Biochemist: The target is a DUF1573 domain-containing protein from Thermonema: MRILLLAIGGLWGLLFHAKAQGRLVFSDSTYQLPHPLKKGQTAEVLLQCTNTGDAPVVIWQVQSSCYCVVSKKPTQAIAPGDSAYIQVSIQSEGLPTGPFRRHLLVISDAFPPEQLLCIEGVVEEKQ

The starting nanobody, numbered sequentially along its chain, is: QVQLVETGGGLVQAGGSLRLSCAASGNISGIILYGWYRQAPGKQRELVAAILNNGNTYYADSVQGRFTISRDNAKNAVYLQMNSLTPEDTAVYFCNAIKWEDDDDTEPDDYWGQGTQVTVSS

Modelled complex:
Amino acid sequence: MRILLLAIGGLWGLLFHAKAQGRLVFSDSTYQLPHPLKKGQTAEVLLQCTNTGDAPVVIWQVQSSCYCVVSKKPTQAIAPGDSAYIQVSIQSEGLPTGPFRRHLLVISDAFPPEQLLCIEGVVEEKQ
Amino acid sequence: QVQLVETGGGLVQAGGSLRLSCAASGNISGIILYGWYRQAPGKQRELVAAILNNGNTYYADSVQGRFTISRDNAKNAVYLQMNSLTPEDTAVYFCNAIKWEDDDDTEPDDYWGQGTQVTVSS
């Protein structure tokens, strides 16, 4: 009985030492807006991420560095191998004229649990 | 600049409890989350628990239901209550804070304490 328990435990211990773990990979850590924004315009951006790990990932929260950048995260878990999007609205009224960068902190149960994204662009005066 | 100081580590028997404390000082306005991480010898540092500025808490699966993160804003302190400890919880535990800088264009800062040893004996 003890030998069988040790053999079973030993085999499981050898095969399953690491816990299943999710991992989010974003297409880019910095997203460049393709066109300048004129004051009064809002840009919509989809930031793609893929779970390259072997456990589901839940995005707990996305925080932005200013109110001018508003995000909507997926509410359901992202299965291993699947992709999802964070929808980002960029409101030019809250941005200075000229080049800008703003940050999003993605907080999830993946490893690493905290991932920094950046959005860059240019704001032009209204004509 | 933020300083983080952990206390409360030590030696405890399996099944026991410990409470870790993290005192934050300096320019602590703008902190968006506190985290507790741990690192066992030869392993990667892993997130154990986090508390956001809105009060939401998150836990690694390995500690869910056993550990509780909490915050006392009057004392600028963050706590990790660790119950039902096992030898697998043996590690150096680090307090972490992430803070937005005043300039929105600047990346947030990442602050770490020096760590406190927790040892769980069988």

Structural biologist: Nothing here comes from an assay; structures and binding effects alike are predictions.

Biochemist: If L52F/D105E goes into the binder, is the complex more or less stable?

Structural biologist: Far more stable, as modelled, so this becomes the incumbent. In CDR2, L52 touches target Q61, while the larger F52 also reaches Q63 and I107. In CDR3, E105 keeps aspartate's packing on target R101 and salt bridge to R102, adding a hydrogen bond to R101's backbone. Either mutation could drive the gain.

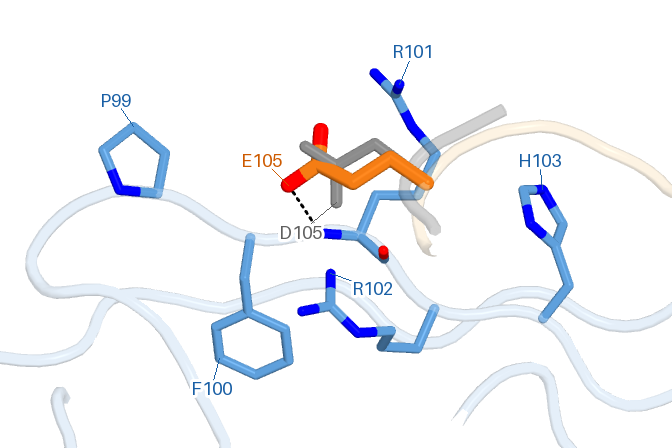
D105E near target R101 and R102, with the old side chain gray, the new one orange and target residues blue. In every panel, a dashed line is a polar contact in that particular model; the text follows the consensus of the predictions, so the two can differ.

Biochemist: Is binding diminished in the I32V/D104W variant?

Structural biologist: Yes, sharply, the prediction says. In the incumbent, CDR1's I32 rests on target Q63, while CDR3's D104 meets target S65 and R102. The variant cannot be placed reliably, so its contacts are unknown.

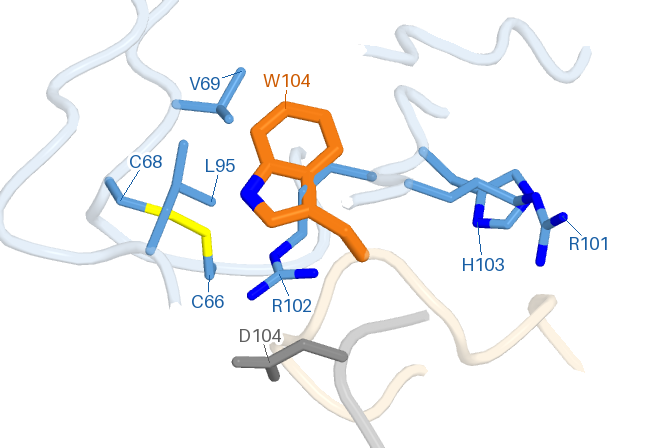
D104W overlaid on the earlier pose, near target C66, R101 and R102.

Biochemist: Does D104G/T106D give better affinity than the incumbent has?

Structural biologist: No, poorer predicted affinity. G104 trades aspartate's contacts with target S65 and R102 for backbone hydrogen bonding to H103. Binder D106 trades threonine's backbone bond to target H103 for a salt bridge with R101. Glycine's flexibility may offset these new bonds.

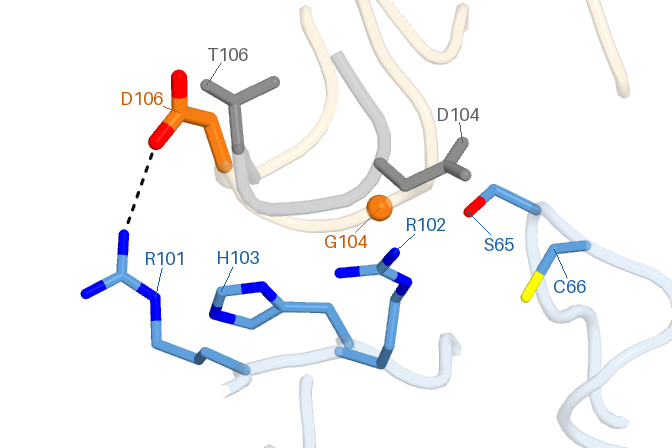
D104G/T106D beside target S65, R101, R102 and H103.

Biochemist: Where does P108V land relative to the incumbent?

Structural biologist: Far below it in predicted binding. CDR3's P108 lies against target L116, and with valine no dependable arrangement emerges. Both residues are nonpolar, which suggests that proline's ring shape or backbone restraint matters.

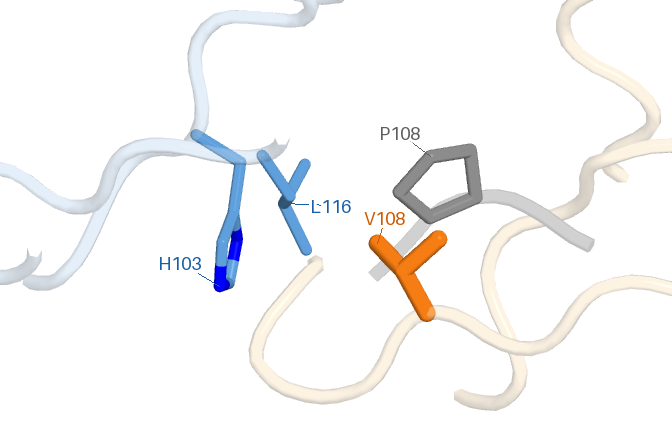
P108V beside target H103 and L116.

Biochemist: What is the expected binding outcome of F52K/I98N?

Structural biologist: Probably much diminished binding, with no trustworthy placement. Binder F52 covers target Q61, Q63 and I107, and CDR3's I98 meets target L105 and E114. Charged or polar replacements plausibly suit that leucine and isoleucine poorly.

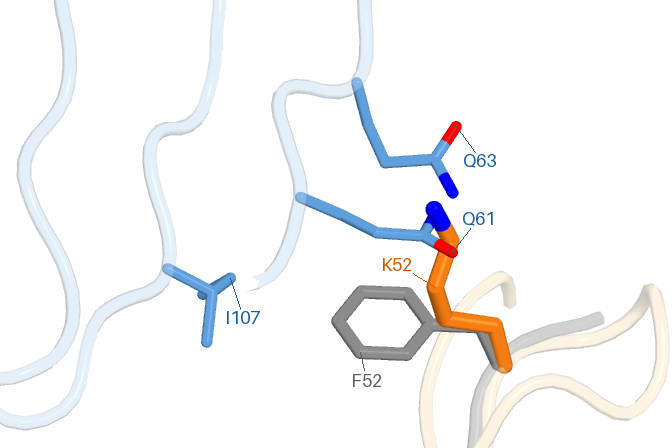
F52K overlaid on the earlier pose, near target Q61, Q63 and I107.

Biochemist: With W100Y, is the complex more or less stable?

Structural biologist: Much less stable, by prediction. CDR3's W100 spans target Q63, S64, S65, H103 and L105, whereas the tyrosine variant has no well-defined fit. An aromatic ring alone apparently does not guarantee a match.

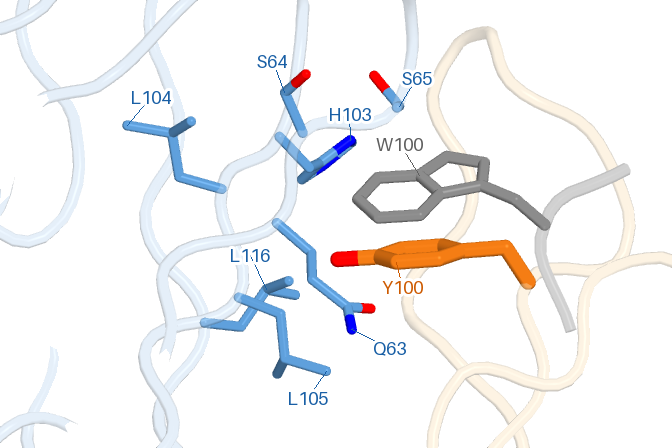
W100Y among target Q63, S64, S65, H103 and L105.

Biochemist: Does N54S/N96Y diminish binding?

Structural biologist: Yes, computed binding falls steeply, leaving the complex's geometry uncertain. CDR2's N54 only grazes target Q61, as CDR3's N96 does target E114. Such faint contacts don't explain the loss.

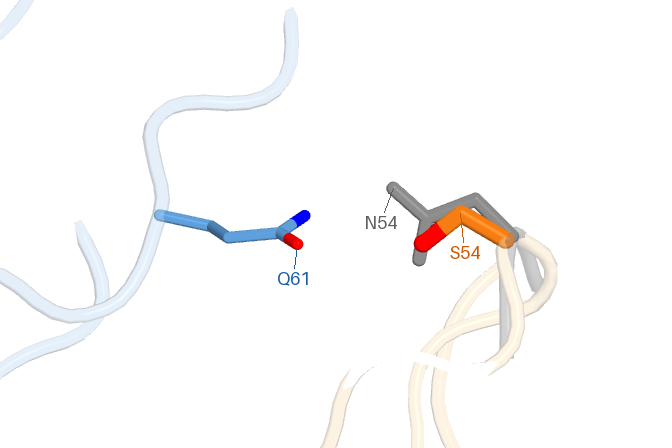
N54S overlaid on the earlier pose, near target Q61.

Biochemist: Does A50R/I98N improve on the incumbent's affinity?

Structural biologist: No, predicted affinity is far poorer, without a convincing bound structure. CDR2's A50 sits against target W60, where arginine may be too bulky. I98N again removes a hydrophobic partner of target L105, but neither round tests it alone.

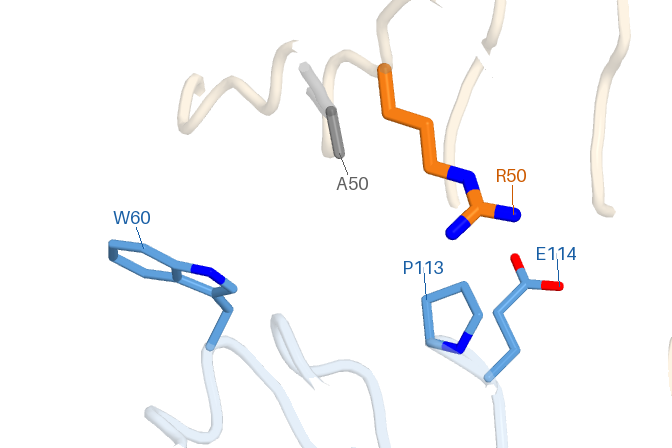
A50R beside target W60, P113 and E114.

Biochemist: Where does E105S stand against the incumbent?

Structural biologist: Far below it, as modelled, and its placement is unresolved. Binder E105 hydrogen-bonds to target R101's backbone and pairs with R102. Short, neutral serine cannot form that salt bridge, which both aspartate and glutamate make, so charge likely matters.

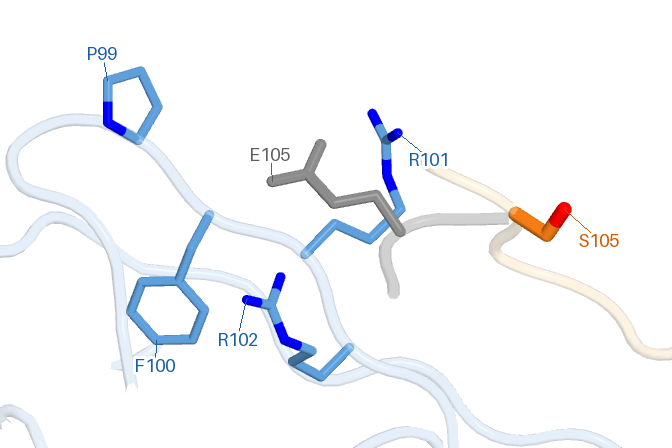
E105S overlaid on the earlier pose, near target R101 and R102.

Biochemist: What should we expect from I28N/E107P?

Structural biologist: Probably improved binding, and both mutations carry forward. CDR1's position 28 has no persistent target contact before or after. In CDR3, P107 keeps glutamate's packing on target H103 but gives up L116. Elsewhere, binder I32 gains target L105, and hydrogen bonds are both gained and lost. Proline may stiffen the loop helpfully, though its share isn't isolated.

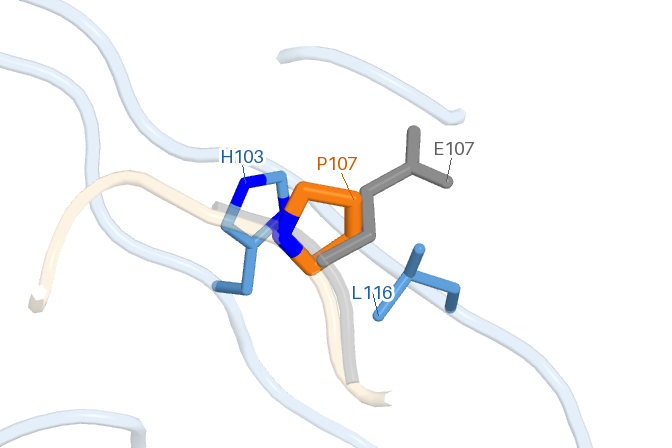
E107P beside target H103 and L116.

Biochemist: If N53S/P107T goes in, is the complex more or less stable?

Structural biologist: Far less stable in the prediction, with no clear binding geometry. CDR2's N53 merely brushes target Q63, while binder P107 leans on target H103. Losing proline's rigidity is a plausible cause, but N53S may contribute.

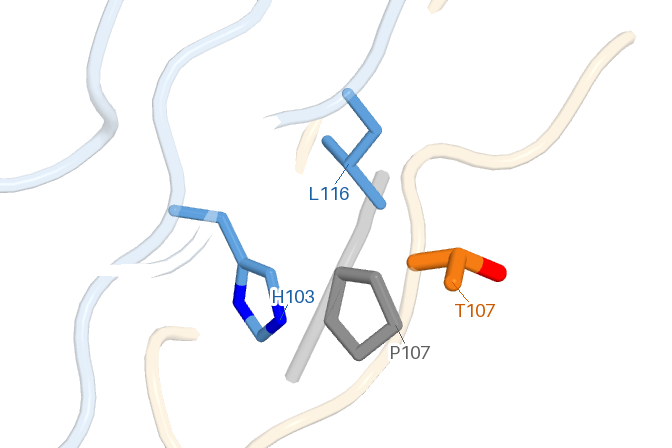
P107T beside target H103 and L116.

Biochemist: Is binding diminished with Y59M/P108R?

Structural biologist: Yes, predicted binding is greatly diminished, and the new contacts are uncertain. CDR2's Y59 hardly reaches target W60. Arginine replaces binder P108 with a long, charged side chain beside nonpolar target L116, a likely mismatch, though the mutations can't be separated.

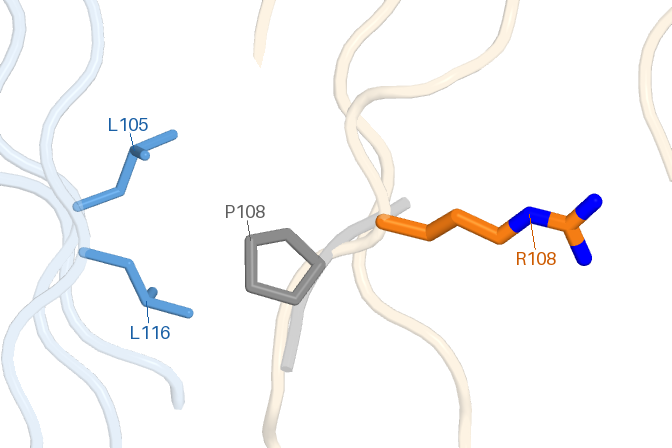
P108R overlaid on the earlier pose, near target L105 and L116.

Biochemist: Does D104S/P108F give better affinity than the incumbent has?

Structural biologist: No, far poorer computed affinity. Binder F108 keeps target L116 and adds L105, but S104 loses aspartate's hold on target S65 and R102. Binder I32 also leaves target L105, and binder W100 loses target Q63 and a bond to S64's backbone. The extra local packing seems outweighed.

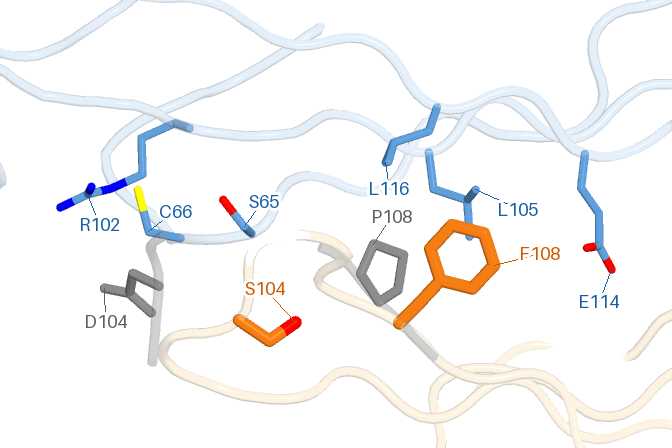
D104S/P108F with target S65, R102, L105 and L116.

Biochemist: Where does P107A/P108Y land?

Structural biologist: Far below the incumbent in predicted binding, with no settled orientation. The binder's two prolines rest on target H103 and L116. Replacing both may loosen the stretch of CDR3 that lies across them.

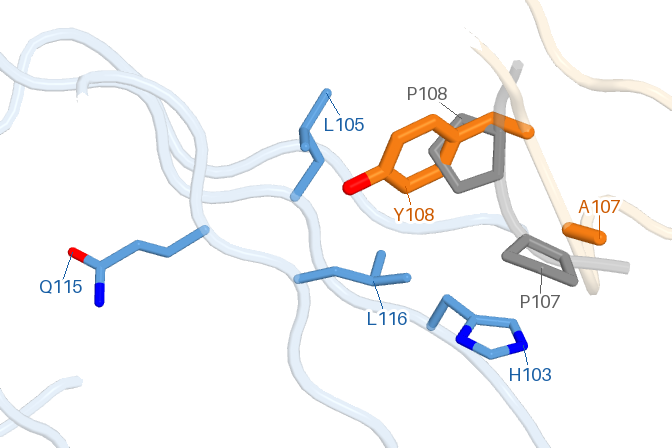
P107A/P108Y overlaid on the earlier pose, near target H103, L105 and L116.

Biochemist: What is the expected outcome of I98W?

Structural biologist: Probably improved binding, making this the incumbent. Binder W98 retains isoleucine's contacts with target L105 and E114 and extends to L116. The broad indole plausibly covers the two leucines better. A close approach of like charges, binder D110 and target E114, also disappears.

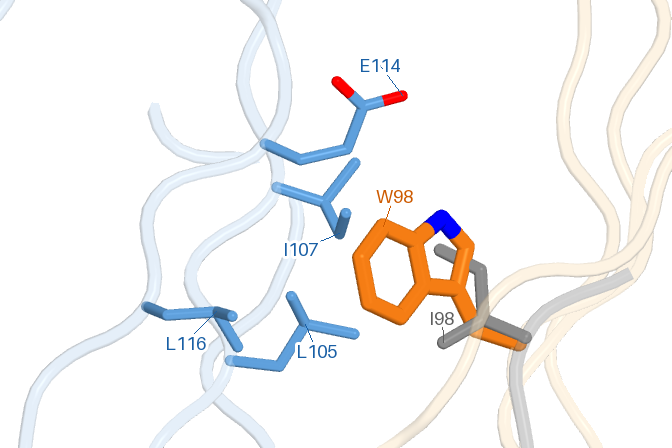
I98W among target L105, I107, E114 and L116.

Biochemist: Would Y58G/W100F make the complex more or less stable?

Structural biologist: About equally stable, as modelled, so the incumbent stays. CDR2's Y58 packs and hydrogen-bonds with target W60 and Q61; glycine only skims W60. Binder F100 keeps tryptophan's contacts with target Q63, S64, S65 and H103. That hints that tyrosine's earlier trouble lies in its hydroxyl rather than its size, although the surrounding sequences differ.

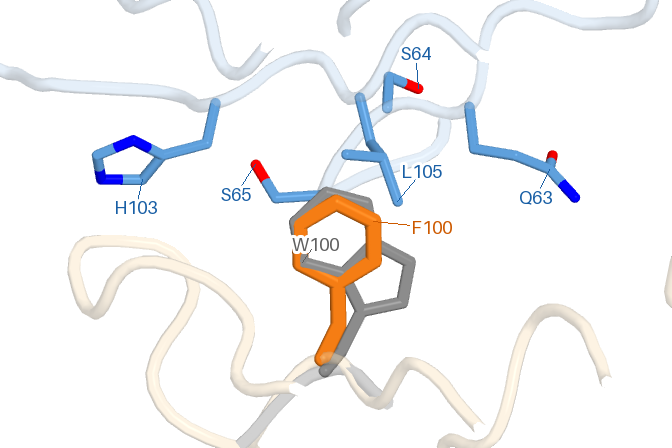
W100F among target Q63, S64, S65 and H103.

Biochemist: Is binding diminished by Y58E/P107H?

Structural biologist: Yes, heavily, by prediction. Binder E58 still touches target W60 but loses tyrosine's hydrogen bonds and its contact with Q61. Binder H107 only grazes target H103 and L116, whereas proline sits against H103. Since glycine seems tolerated at 58, lost tyrosine contacts are a weak explanation; the added charge or missing proline may matter more.

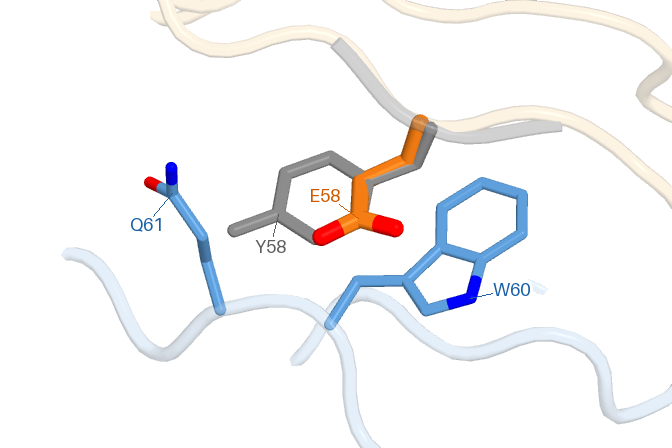
Y58E beside target W60 and Q61.

Biochemist: Does Y58G alone give better affinity than the incumbent has?

Structural biologist: No, about equal predicted affinity, and it isn't kept. Tyrosine's contacts with target W60 and Q61 largely vanish, while binder F52 gains target W60 and loses Q63, perhaps compensating. This also implies that W100F is roughly neutral alongside G58.

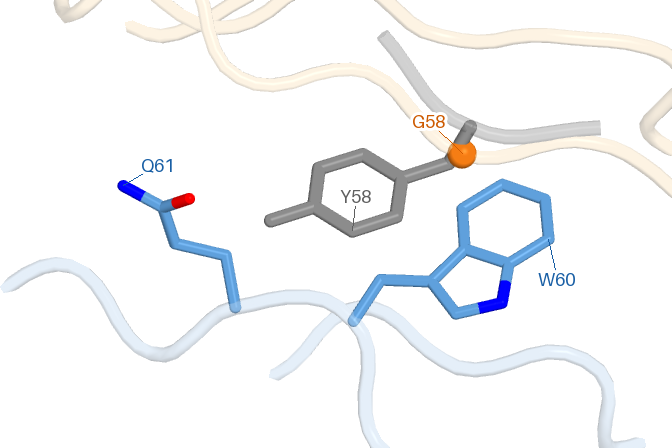
Y58G beside target W60 and Q61.

Biochemist: Which design is best overall?

Structural biologist: The one carrying I28N/L52F/I98W/D105E/E107P, predicted to bind far better than the start: QVQLVETGGGLVQAGGSLRLSCAASGNNSGIILYGWYRQAPGKQRELVAAIFNNGNTYYADSVQGRFTISRDNAKNAVYLQMNSLTPEDTAVYFCNAWKWEDDDETPPDDYWGQGTQVTVSS

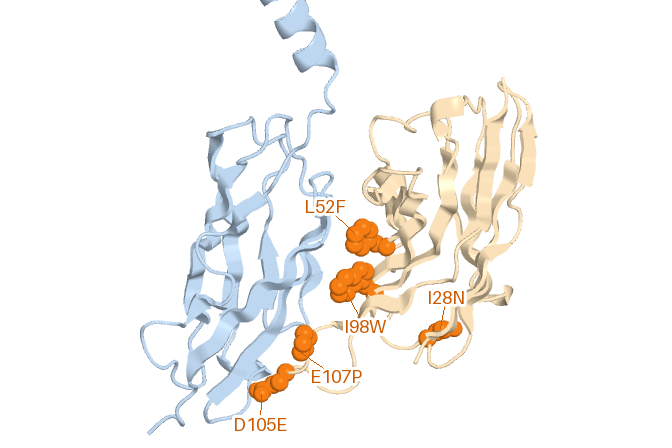
The whole final complex, with the target pale blue, the binder pale orange and side chains that differ from the start as orange spheres.

Biochemist: What does this target want from a binder?

Structural biologist: The predictions favor broad, largely nonpolar rings over its strands: binder W98 on target L105, E114 and L116; binder F52 on target Q61, Q63 and I107; and tryptophan, or possibly phenylalanine, at binder 100 against target Q63 to S65 and H103. They also favor an acid at binder 105 for target R102, probably aspartate at 104, and prolines at binder 107 and 108 against target H103 and L116. Single mutations support the choices at 98, 100, 105 and 108; those at 52, 104 and 107 rest on paired changes.

Framework residues Y37, Q44, E46 and L47 also meet the target but are untested, while binder Y58 appears dispensable despite its contacts. The predictions argue against tyrosine at binder 100, serine at 105 and replacing P108, and more tentatively against a small polar residue at 98 or giving up P107.